The target was the MmcQ/YjbR family DNA-binding protein from unclassified Adlercreutzia.

Target sequence: MSAVSSVSDVSDMNGQQESLRDQVFDVAESRYGAKLVRKWPDKNPGYVVLIHPVSRKWFGLVADIPGRYIGLDNIEKLDILNVKADPLLVSSLLHEEGYHPAWHMNKEHWVTIRLDGSVSFEQIEGLLDMSFTLVG

Starting antibody Fv, with each chain numbered sequentially: VH: EVKLVESGGGLVQPGGSLRLSCATSGFEFDKYIMAWVRQPPGKALEWLAFILPSIFGGTTDYSASVKGRFTISRDNSQSILYLQMNTLRAEDSATYYCARLNLSLRGLDYWGQGTLVTVSA VL: QVLMTQTPLSLPVSLGDQASISCRSSQSLLDSDGVNYLEWYLQKPGQSPKLLIYKASERFSGVPDRFSGSGSGTDFTLKISRVEAEDLGVYYCFQTYRGQLTFGGGTKLEIK

Predicted complex (target, then binder):
């Protein structure tokens, strides 16, 4: 079995600050007025849906998943963010580090982003903005 | 006002190289997908390549007709798009356009006036 | 690769006529959200192409309402309800559904 790395160390690299998942929640609430919903509180309490305040559609999903769900067999667990994106952007982003075919969501319109520092928070914000606009 | 101006076209021999430039102004260049499209004389338009905004890693994609021979790139500090064309062939003779791809509309909403490339022995 | 076939290749009209241009794709351009990634462009003589219609039926800013796009999946139509002299030129459809982006072969709208 390959080496296993802890995602928690990456989440805490914000220097006694917020984890990347908490930064996503802050942006979603403060910038977009999103409703954060735990749709599976008993089975998957770490899965949080970001809901558009007007359309009531999902524009994001934050989840703590086993690495194997996205082809990372040597990672026990990690945080991800799913966002909706233009299909052209989805296909192009999959060539970049930190992006994966959407887990749980439609792979044509969604992409999975690792919340482990491989994708800058500036890029994450841009993708959240696109996802929010698309579902509105 | 949005402006795109291509330059660098000209006469080149088969097997040669040429670099096209597209100077842009009037929009936030680094936030847009940029593309190259060509049109041989009297023929249809052909998409060649696009390049993503740098905030999404600047990923590129190419038509099969030019992949491996042409390279799209961008200089966000000067707002210039480039097309490096290598191993040129007679069938690459065309007017070359740069264009901005607007994802919200999903269209090439602004085009340059084009630059002519002629590949002739 | 998605092949785009336009008909007719040439469409002679009198000013004031209705014109209809067909575009057929070899694969569906309809996504799972019901969006068709099909565009129409007009290239007037000596000019660069200009966007007319996006997402199959949406008029770009400043495009007169005599232009309308319709269709879904593999079959699309551009209609001009009353052709004016400024409408003459070559019309191209263009698909931007993932991967290799492709233009149709063009339809020349010209005076009879």
């Amino acid at each position: 079995m390959s080496a296993v790395s802890s995602v928690s160390d990456v989440s805490d690299m914000n220097g006694q600050q917020e984890s990347l998942r908490d930064q996503v929640f802050d942006v979603a609430e403060s910038r977009y007025g999103a409703k954060l919903v735990r749709k599976w509180p008993d089975k998957n309490p770490g899965y949080v849906v970001l809901i558009h305040p007007v359309s009531r559609k999902w524009f994001g999903l934050v989840a703590d998943i086993p690495g194997r769900y996205i082809g990372l067999d040597n990672i026990e667990k990690l945080d991800i963010l799913n966002v909706k994106a233009d299909p052209l952007l989805v296909s192009s982003l999959l060539h970049e580090e930190g992006y994966h075919p959407a887990w749980h969501m439609n792979k044509e319109h969604w992409v999975t982003i690792r919340l482990d520092g491989s994708v800058s928070f500036e890029q994450i914000e841009g993708l959240l903005d696109m996802s929010f606009t698309l579902v509105g | 006002e949005v402006k795109l101006v291509e330059s660098g076209g000209g006469l080149v021999q088969p097997g040669g190289s040429l670099r096209l430039s597209c100077a842009t102004s009037g929009f936030e260049f680094d936030k847009y997908i940029m593309a190259w499209v060509r049109q041989p004389p009297g023929k249809a338009l052909e998409w060649l390549a696009f390049i993503l905004p740098s905030i999404f890693g600047g990923t590129t994609d190419y038509s099969a007709s030019v992949k491996g021979r042409f390279t799209i790139s961008r200089d966000n500090s000067q707002s210039i798009l480039y097309l490096q064309m290598n191993t040129l062939r007679a069938e690459d003779s065309a007017t070359y356009y740069c264009a901005r791809l607007n994802l919200s509309l999903r269209g090439l909403d602004y085009w340059g006036q084009g630059t002519l490339v002629t590949v002739s022995a | 690769q998605v092949l785009m076939t336009q008909t007719p290749l040439s469409l002679p009209v009198s000013l004031g006529d209705q014109a209809s241009i067909s575009c057929r794709s070899s694969q569906s351009l309809l996504d799972s959200d019901g969006v068709n990634y099909l565009e129409w462009y007009l290239q007037k003589p000596g000019q660069s192409p200009k966007l007319l219609i996006y997402k199959a039926s949406e008029r770009f800013s400043g495009v007169p309402d005599r232009f309308s796009g319709s269709g879904s999946g593999t079959d699309f139509t551009l209609k001009i309800s009353r052709v004016e002299a400024e409408d003459l030129g070559v019309y191209y459809c263009f698909q931007t559904y993932r991967g290799q982006l492709t233009f149709g072969g063009g339809t020349k709208l010209e005076i009879k």

Every structure and binding outcome described here came from computational prediction, and none was measured.

## Trial 1

Heavy-chain L103→Y, in CDR-H3, underperformed the starting design in silico. The leucine had rested against target D86, whereas the tyrosine met target M130 instead. The larger aromatic side chain may have fitted poorly beside D86, and the starting design remained the running best.

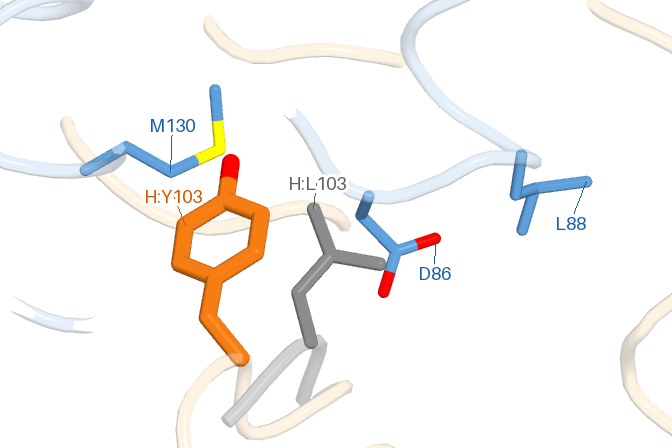
Heavy-chain L103→Y, with the old side chain in gray, the new one in orange, and target D86, L88 and M130 in blue. Only one of the repeated predictions is pictured each time, with dashes for its possible hydrogen bonds; the description keeps to bonds found in a majority of the models.

## Trial 2

For heavy-chain F56→P, in CDR-H2, the predicted effect was neutral. Phenylalanine had covered the target's helical residues L89, G126 and L127, while proline touched L127 and M130. Heavy-chain I55 and L103 picked up target G126 and L89, respectively, which may have compensated for the missing aromatic ring. Phenylalanine was retained.

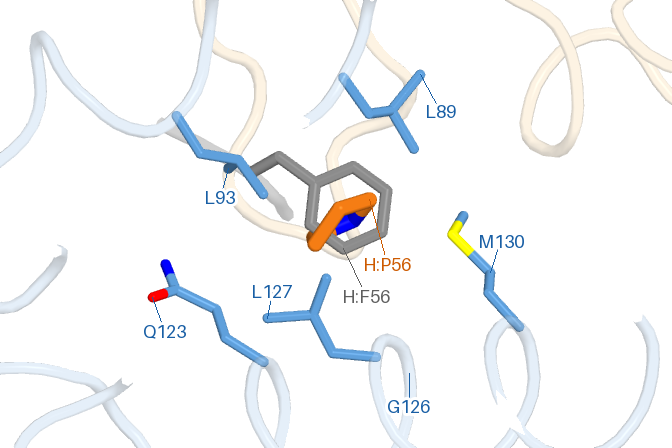
Heavy-chain F56→P among target L89, G126, L127 and M130.

## Trial 3

With heavy-chain F56→K, the design was expected to be a weaker binder than the running best. Lysine gave up the ring's contacts and reached only target M130, although heavy-chain L103 gained target L89. A charged side chain probably suited this largely nonpolar patch poorly.

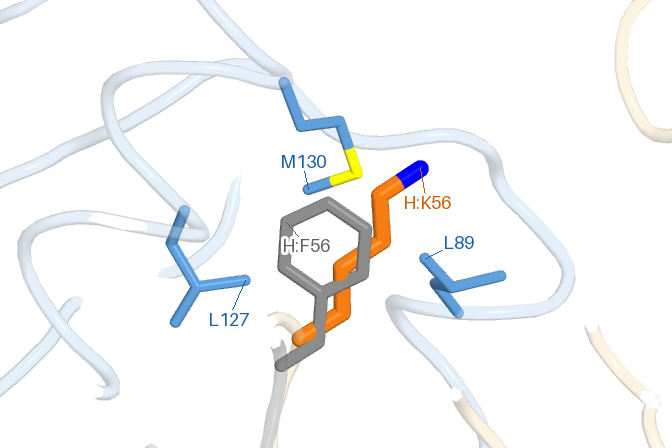
Heavy-chain F56→K near target L89, L127 and M130, with the old binder superimposed on the new pose.

## Trial 4

Light-chain D33→E, in CDR-L1, outperformed the running best in silico and was carried forward. Both acids formed a salt bridge with K84, on a target strand, and lay against target H109. The contacts alone did not explain the gain, though glutamate's extra methylene may have allowed a more relaxed approach to the lysine.

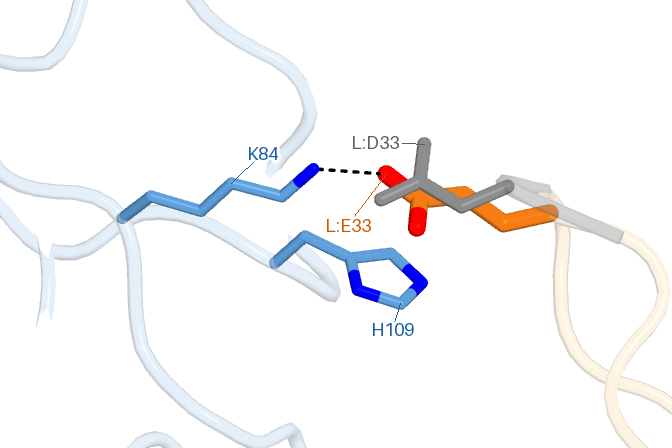
Light-chain D33→E beside target K84 and H109.

## Trial 5

The predicted effect of light-chain Y37→R, in CDR-L1, was strongly negative. Arginine preserved the tyrosine's contact with target P87 and added a salt bridge to target D86. However, heavy-chain R106 lost its own bridge to D86, heavy-chain L103 lost contact with that residue, and light-chain S32 lost a hydrogen bond to target H109. The new charge appeared to compete for an acid that already had a partner.

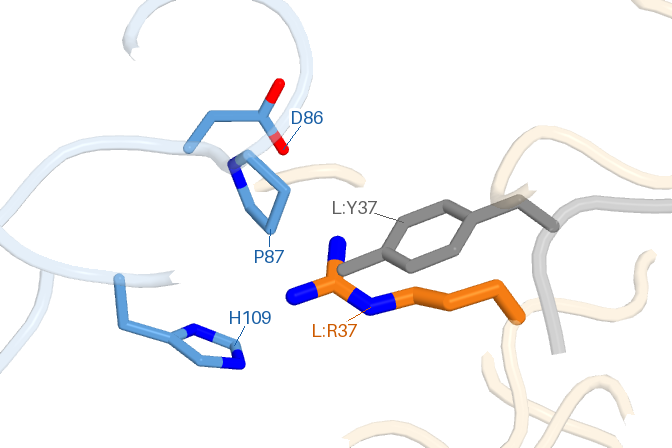
Light-chain Y37→R with target D86, P87 and H109.

## Trial 6

Heavy-chain G57→K, in CDR-H2, performed about as well as the running best in silico and was not adopted. Glycine had only grazed target E96 and Q123. Lysine settled against Q123 but formed no salt bridge with E96, so its charge apparently went unused.

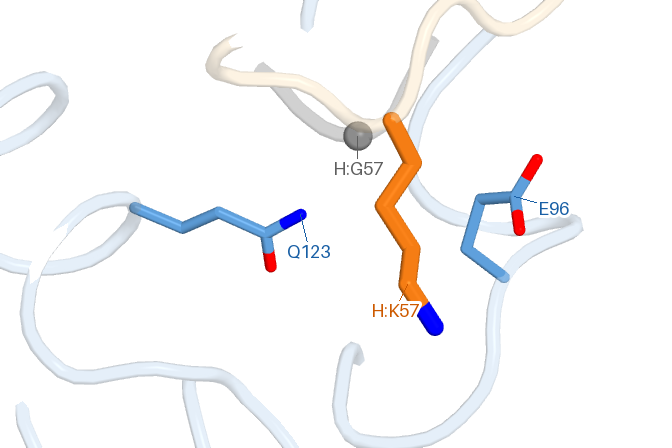
Heavy-chain G57→K near target E96 and Q123.

## Trial 7

Heavy-chain I55→V, also in CDR-H2, had little predicted effect, and isoleucine stayed. The original side chain had brushed target E122 and Q123, and valine made similarly faint contact with these and with G126. So peripheral a position probably had little to lose from a smaller side chain.

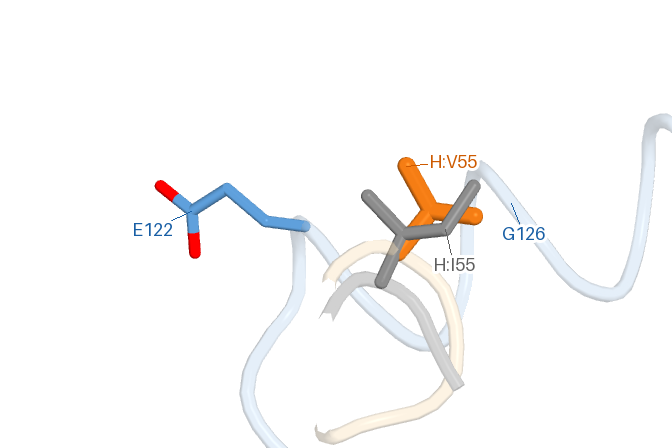
Heavy-chain I55→V alongside target E122 and G126.

## Trial 8

The heavy-chain F56→L variant was expected to bind about as strongly as the running best, which stood. In that design phenylalanine lay against target L89, G126, L127 and M130. Leucine kept all of these, and heavy-chain L52 gained target L93, suggesting that aromaticity was not essential for covering the patch.

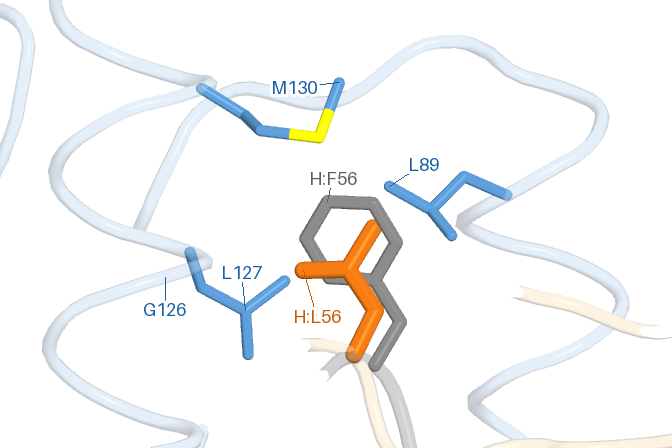
Heavy-chain F56→L with target L89, G126, L127 and M130.

## Trial 9

Light-chain D31→N, in CDR-L1, had a negative predicted effect. Aspartate had hydrogen-bonded to target H109 while sitting near the like charge of target E108. Asparagine removed that repulsion but touched H109 without the bond. Light-chain S32 also lost a hydrogen bond to E108, and heavy-chain L52 lost contact with target S92. These losses seemingly outweighed any electrostatic relief.

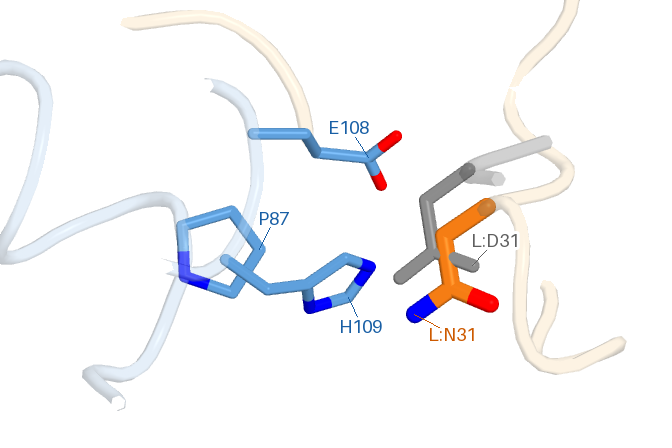
Light-chain D31→N near target P87, E108 and H109.

## Trial 10

Light-chain E33→R underperformed the running best in silico. Contact with target H109 survived, but the salt bridge to target K84 gave way to two positive charges in close proximity. Together with the earlier aspartate, this suggested that the position was best served by an acid.

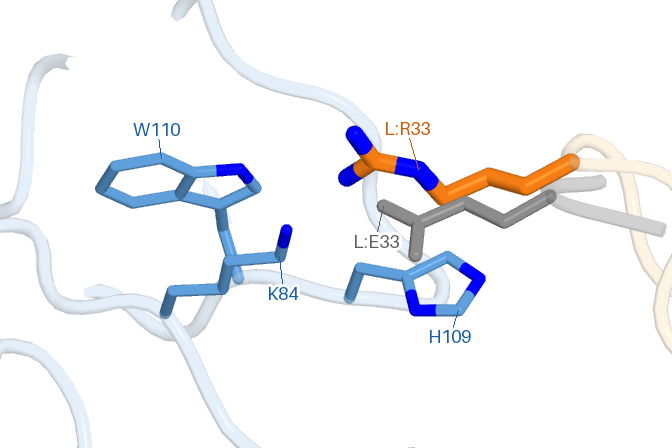
Light-chain E33→R beside target K84, H109 and W110.

## Trial 11

With heavy-chain G57→H, the design was expected to be a stronger binder, and it became the running best. Where glycine had hardly reached the target, histidine nestled against E96, Y99 and Q123 and hydrogen-bonded to the last two. Heavy-chain L52 lost contact with target S92. The imidazole ring, able to donate and accept hydrogen bonds, plausibly matched this polar site better than the flexible lysine had.

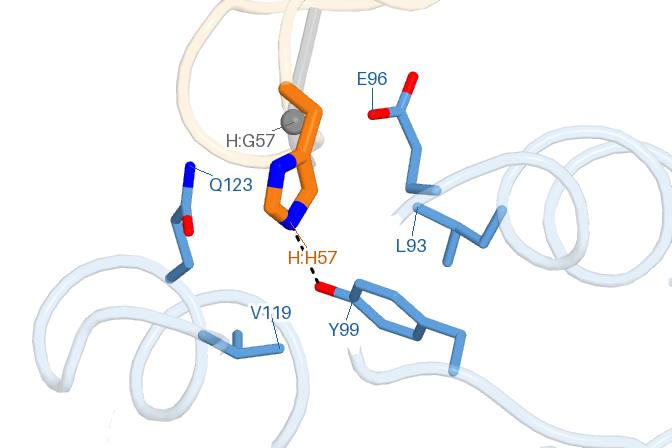
Heavy-chain G57→H among target L93, E96, Y99, V119 and Q123.

## Trial 12

The predicted effect of heavy-chain F56→Y was neutral, so phenylalanine was kept. Tyrosine held on to target L89, L127 and M130 but lost G126. Its ring seemed to do much the same job, while the added hydroxyl found no hydrogen-bonding partner on the target.

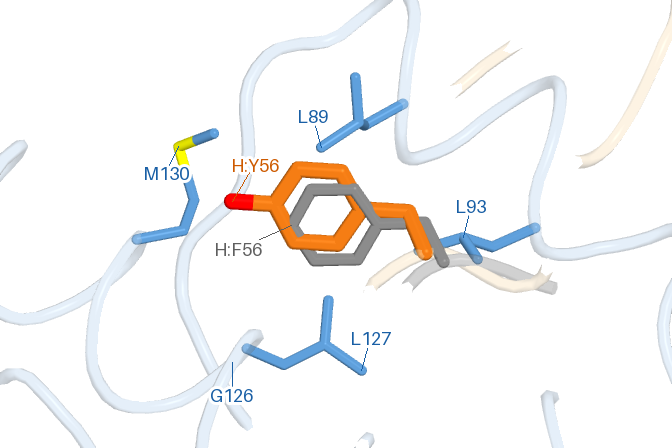
Heavy-chain F56→Y near target L89, G126, L127 and M130.

## Trial 13

Light-chain L101→T, in CDR-L3, was expected to yield a weaker binder than the running best. Leucine had only skimmed target L88, and the shorter, more polar threonine made no lasting contact. Heavy-chain T59 also stopped resting against target S92 and E96. The leucine may therefore have mattered indirectly, by supporting the neighboring heavy chain.

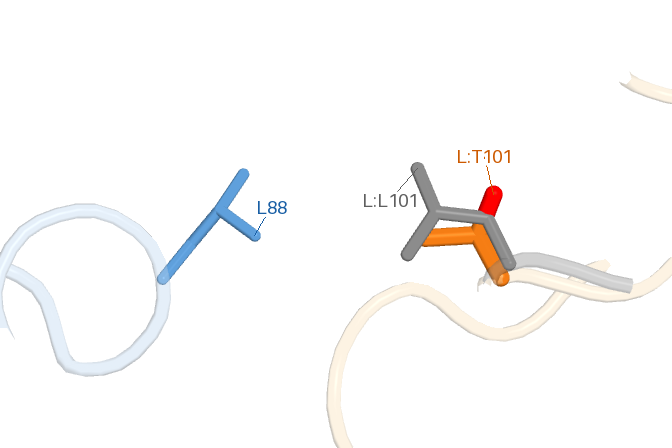
Light-chain L101→T with target L88.

## Trial 14

Heavy-chain F50→P, in CDR-H2, underperformed in silico by a wide margin. Phenylalanine had pressed against target L88, whereas proline had no stable hold on the target. Heavy-chain H57 lost its contacts with target E96 and Y99, including the hydrogen bond to Y99, although heavy-chain R106 drew closer to target D86. Besides removing a hydrophobic contact, proline may have distorted the backbone leading into the loop.

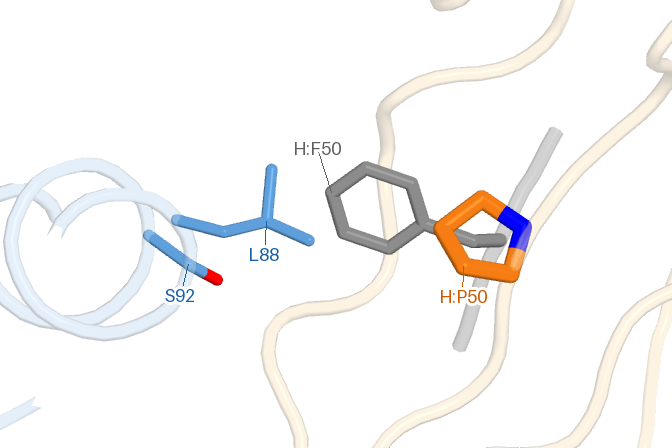
Heavy-chain F50→P beside target L88 and S92.

## Trial 15

The heavy-chain F56→R variant was expected to be a much weaker binder. Arginine abandoned target L89, G126, L127 and M130 without finding a consistent partner. Heavy-chain H57 parted from target Y99, and heavy-chain T59 lost its hydrogen bond to target E96. New contacts, from heavy-chain P53 to target M130 and from light-chain Y97 to target P87, did not compensate. As with lysine, charge appeared ill suited to this patch.

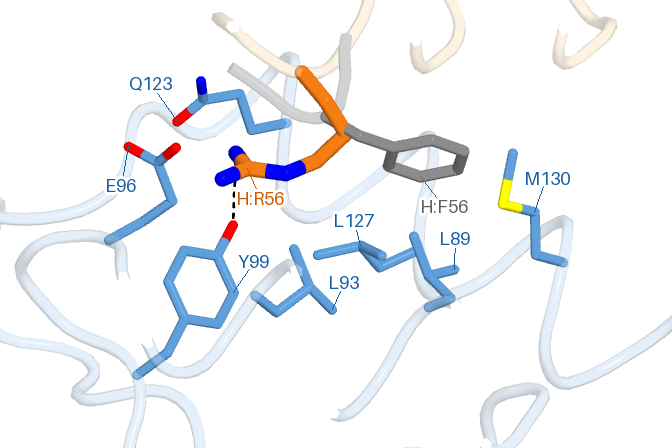
Heavy-chain F56→R with target L89, E96, Y99, L127 and M130.

## Trial 16

For heavy-chain F56→I, the predicted effect was strongly negative. Isoleucine touched the same target residues as phenylalanine, and heavy-chain L103 gained target L89, but heavy-chain H57 lost its hydrogen bond to target Y99. These changes did not fully explain so large a drop. Branching near the backbone may have disturbed the adjacent histidine, although leucine, the tolerated isomer, had been tested before that histidine was present.

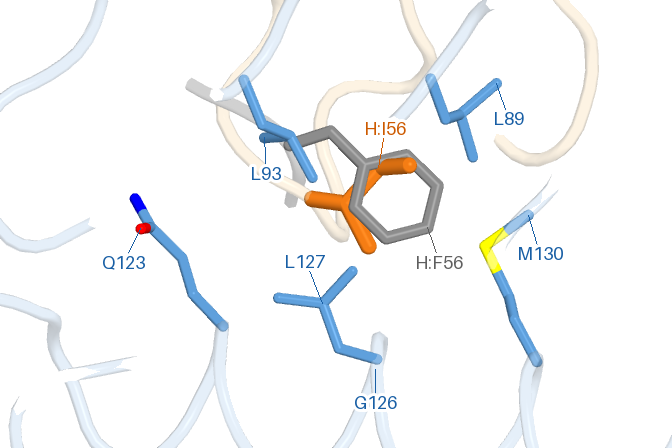
Heavy-chain F56→I among target L89, G126, L127 and M130.

## Trial 17

Heavy-chain H57→T underperformed the running best in silico, and histidine was retained. Threonine lay against target L93 and E96 but lost both contact and hydrogen bonds with Y99 and Q123. Although polar, it was probably too short to span those partners.

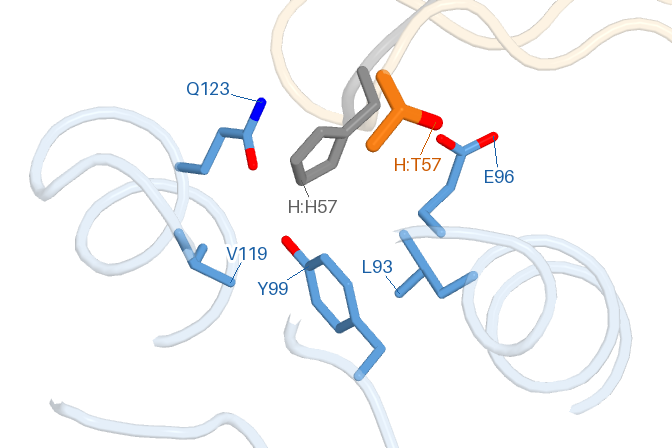
Heavy-chain H57→T near target L93, E96, Y99 and Q123.

## The final design

The best design overall carried light-chain D33→E + heavy-chain G57→H and far outperformed the starting design in silico, with a confidently predicted interface.

Final sequence: VH: EVKLVESGGGLVQPGGSLRLSCATSGFEFDKYIMAWVRQPPGKALEWLAFILPSIFHGTTDYSASVKGRFTISRDNSQSILYLQMNTLRAEDSATYYCARLNLSLRGLDYWGQGTLVTVSA VL: QVLMTQTPLSLPVSLGDQASISCRSSQSLLDSEGVNYLEWYLQKPGQSPKLLIYKASERFSGVPDRFSGSGSGTDFTLKISRVEAEDLGVYYCFQTYRGQLTFGGGTKLEIK

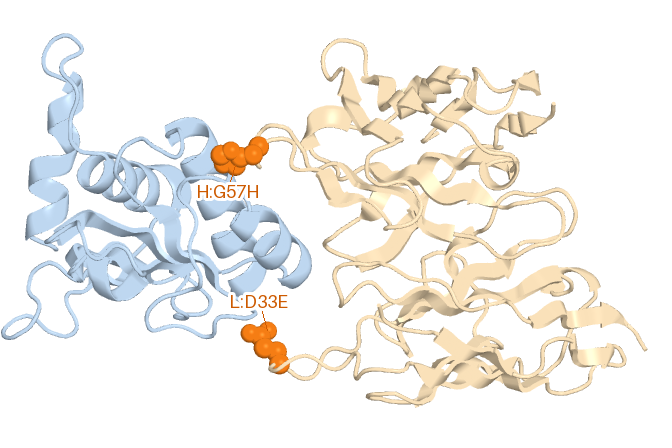
The whole final complex, with the target in pale blue, the binder in pale orange and the side chains that differ from the start as orange spheres.

The predictions favored hydrophobic coverage of the target's helices, with heavy-chain F50 on L88, heavy-chain L52 on L89, and heavy-chain F56 across L89, G126, L127 and M130. At position 56, leucine, tyrosine and proline were tolerated in the designs where they were tried. Beside it, histidine was preferred at heavy-chain 57, where it hydrogen-bonded to target Y99 and Q123, while heavy-chain T59 bonded to target E96.

Elsewhere, the predictions favored paired charges and intact hydrogen bonds. Target K84 was best met by glutamate at light-chain 33, and target D86 by heavy-chain R106 with L103 alongside. Light-chain Y37 covered target P87, light-chain D31, S32 and Y97 supplied polar partners for the target loop bearing N106, E108 and H109, and leucine was preferred to threonine at light-chain 101.

The heavy-chain changes to avoid, by these predictions, were proline at 50, a positive charge or isoleucine at 56, threonine in place of histidine at 57, and tyrosine at 103. On the light chain, they were arginine at 33 or 37 and the exchange of the acid at 31 for its neutral amide.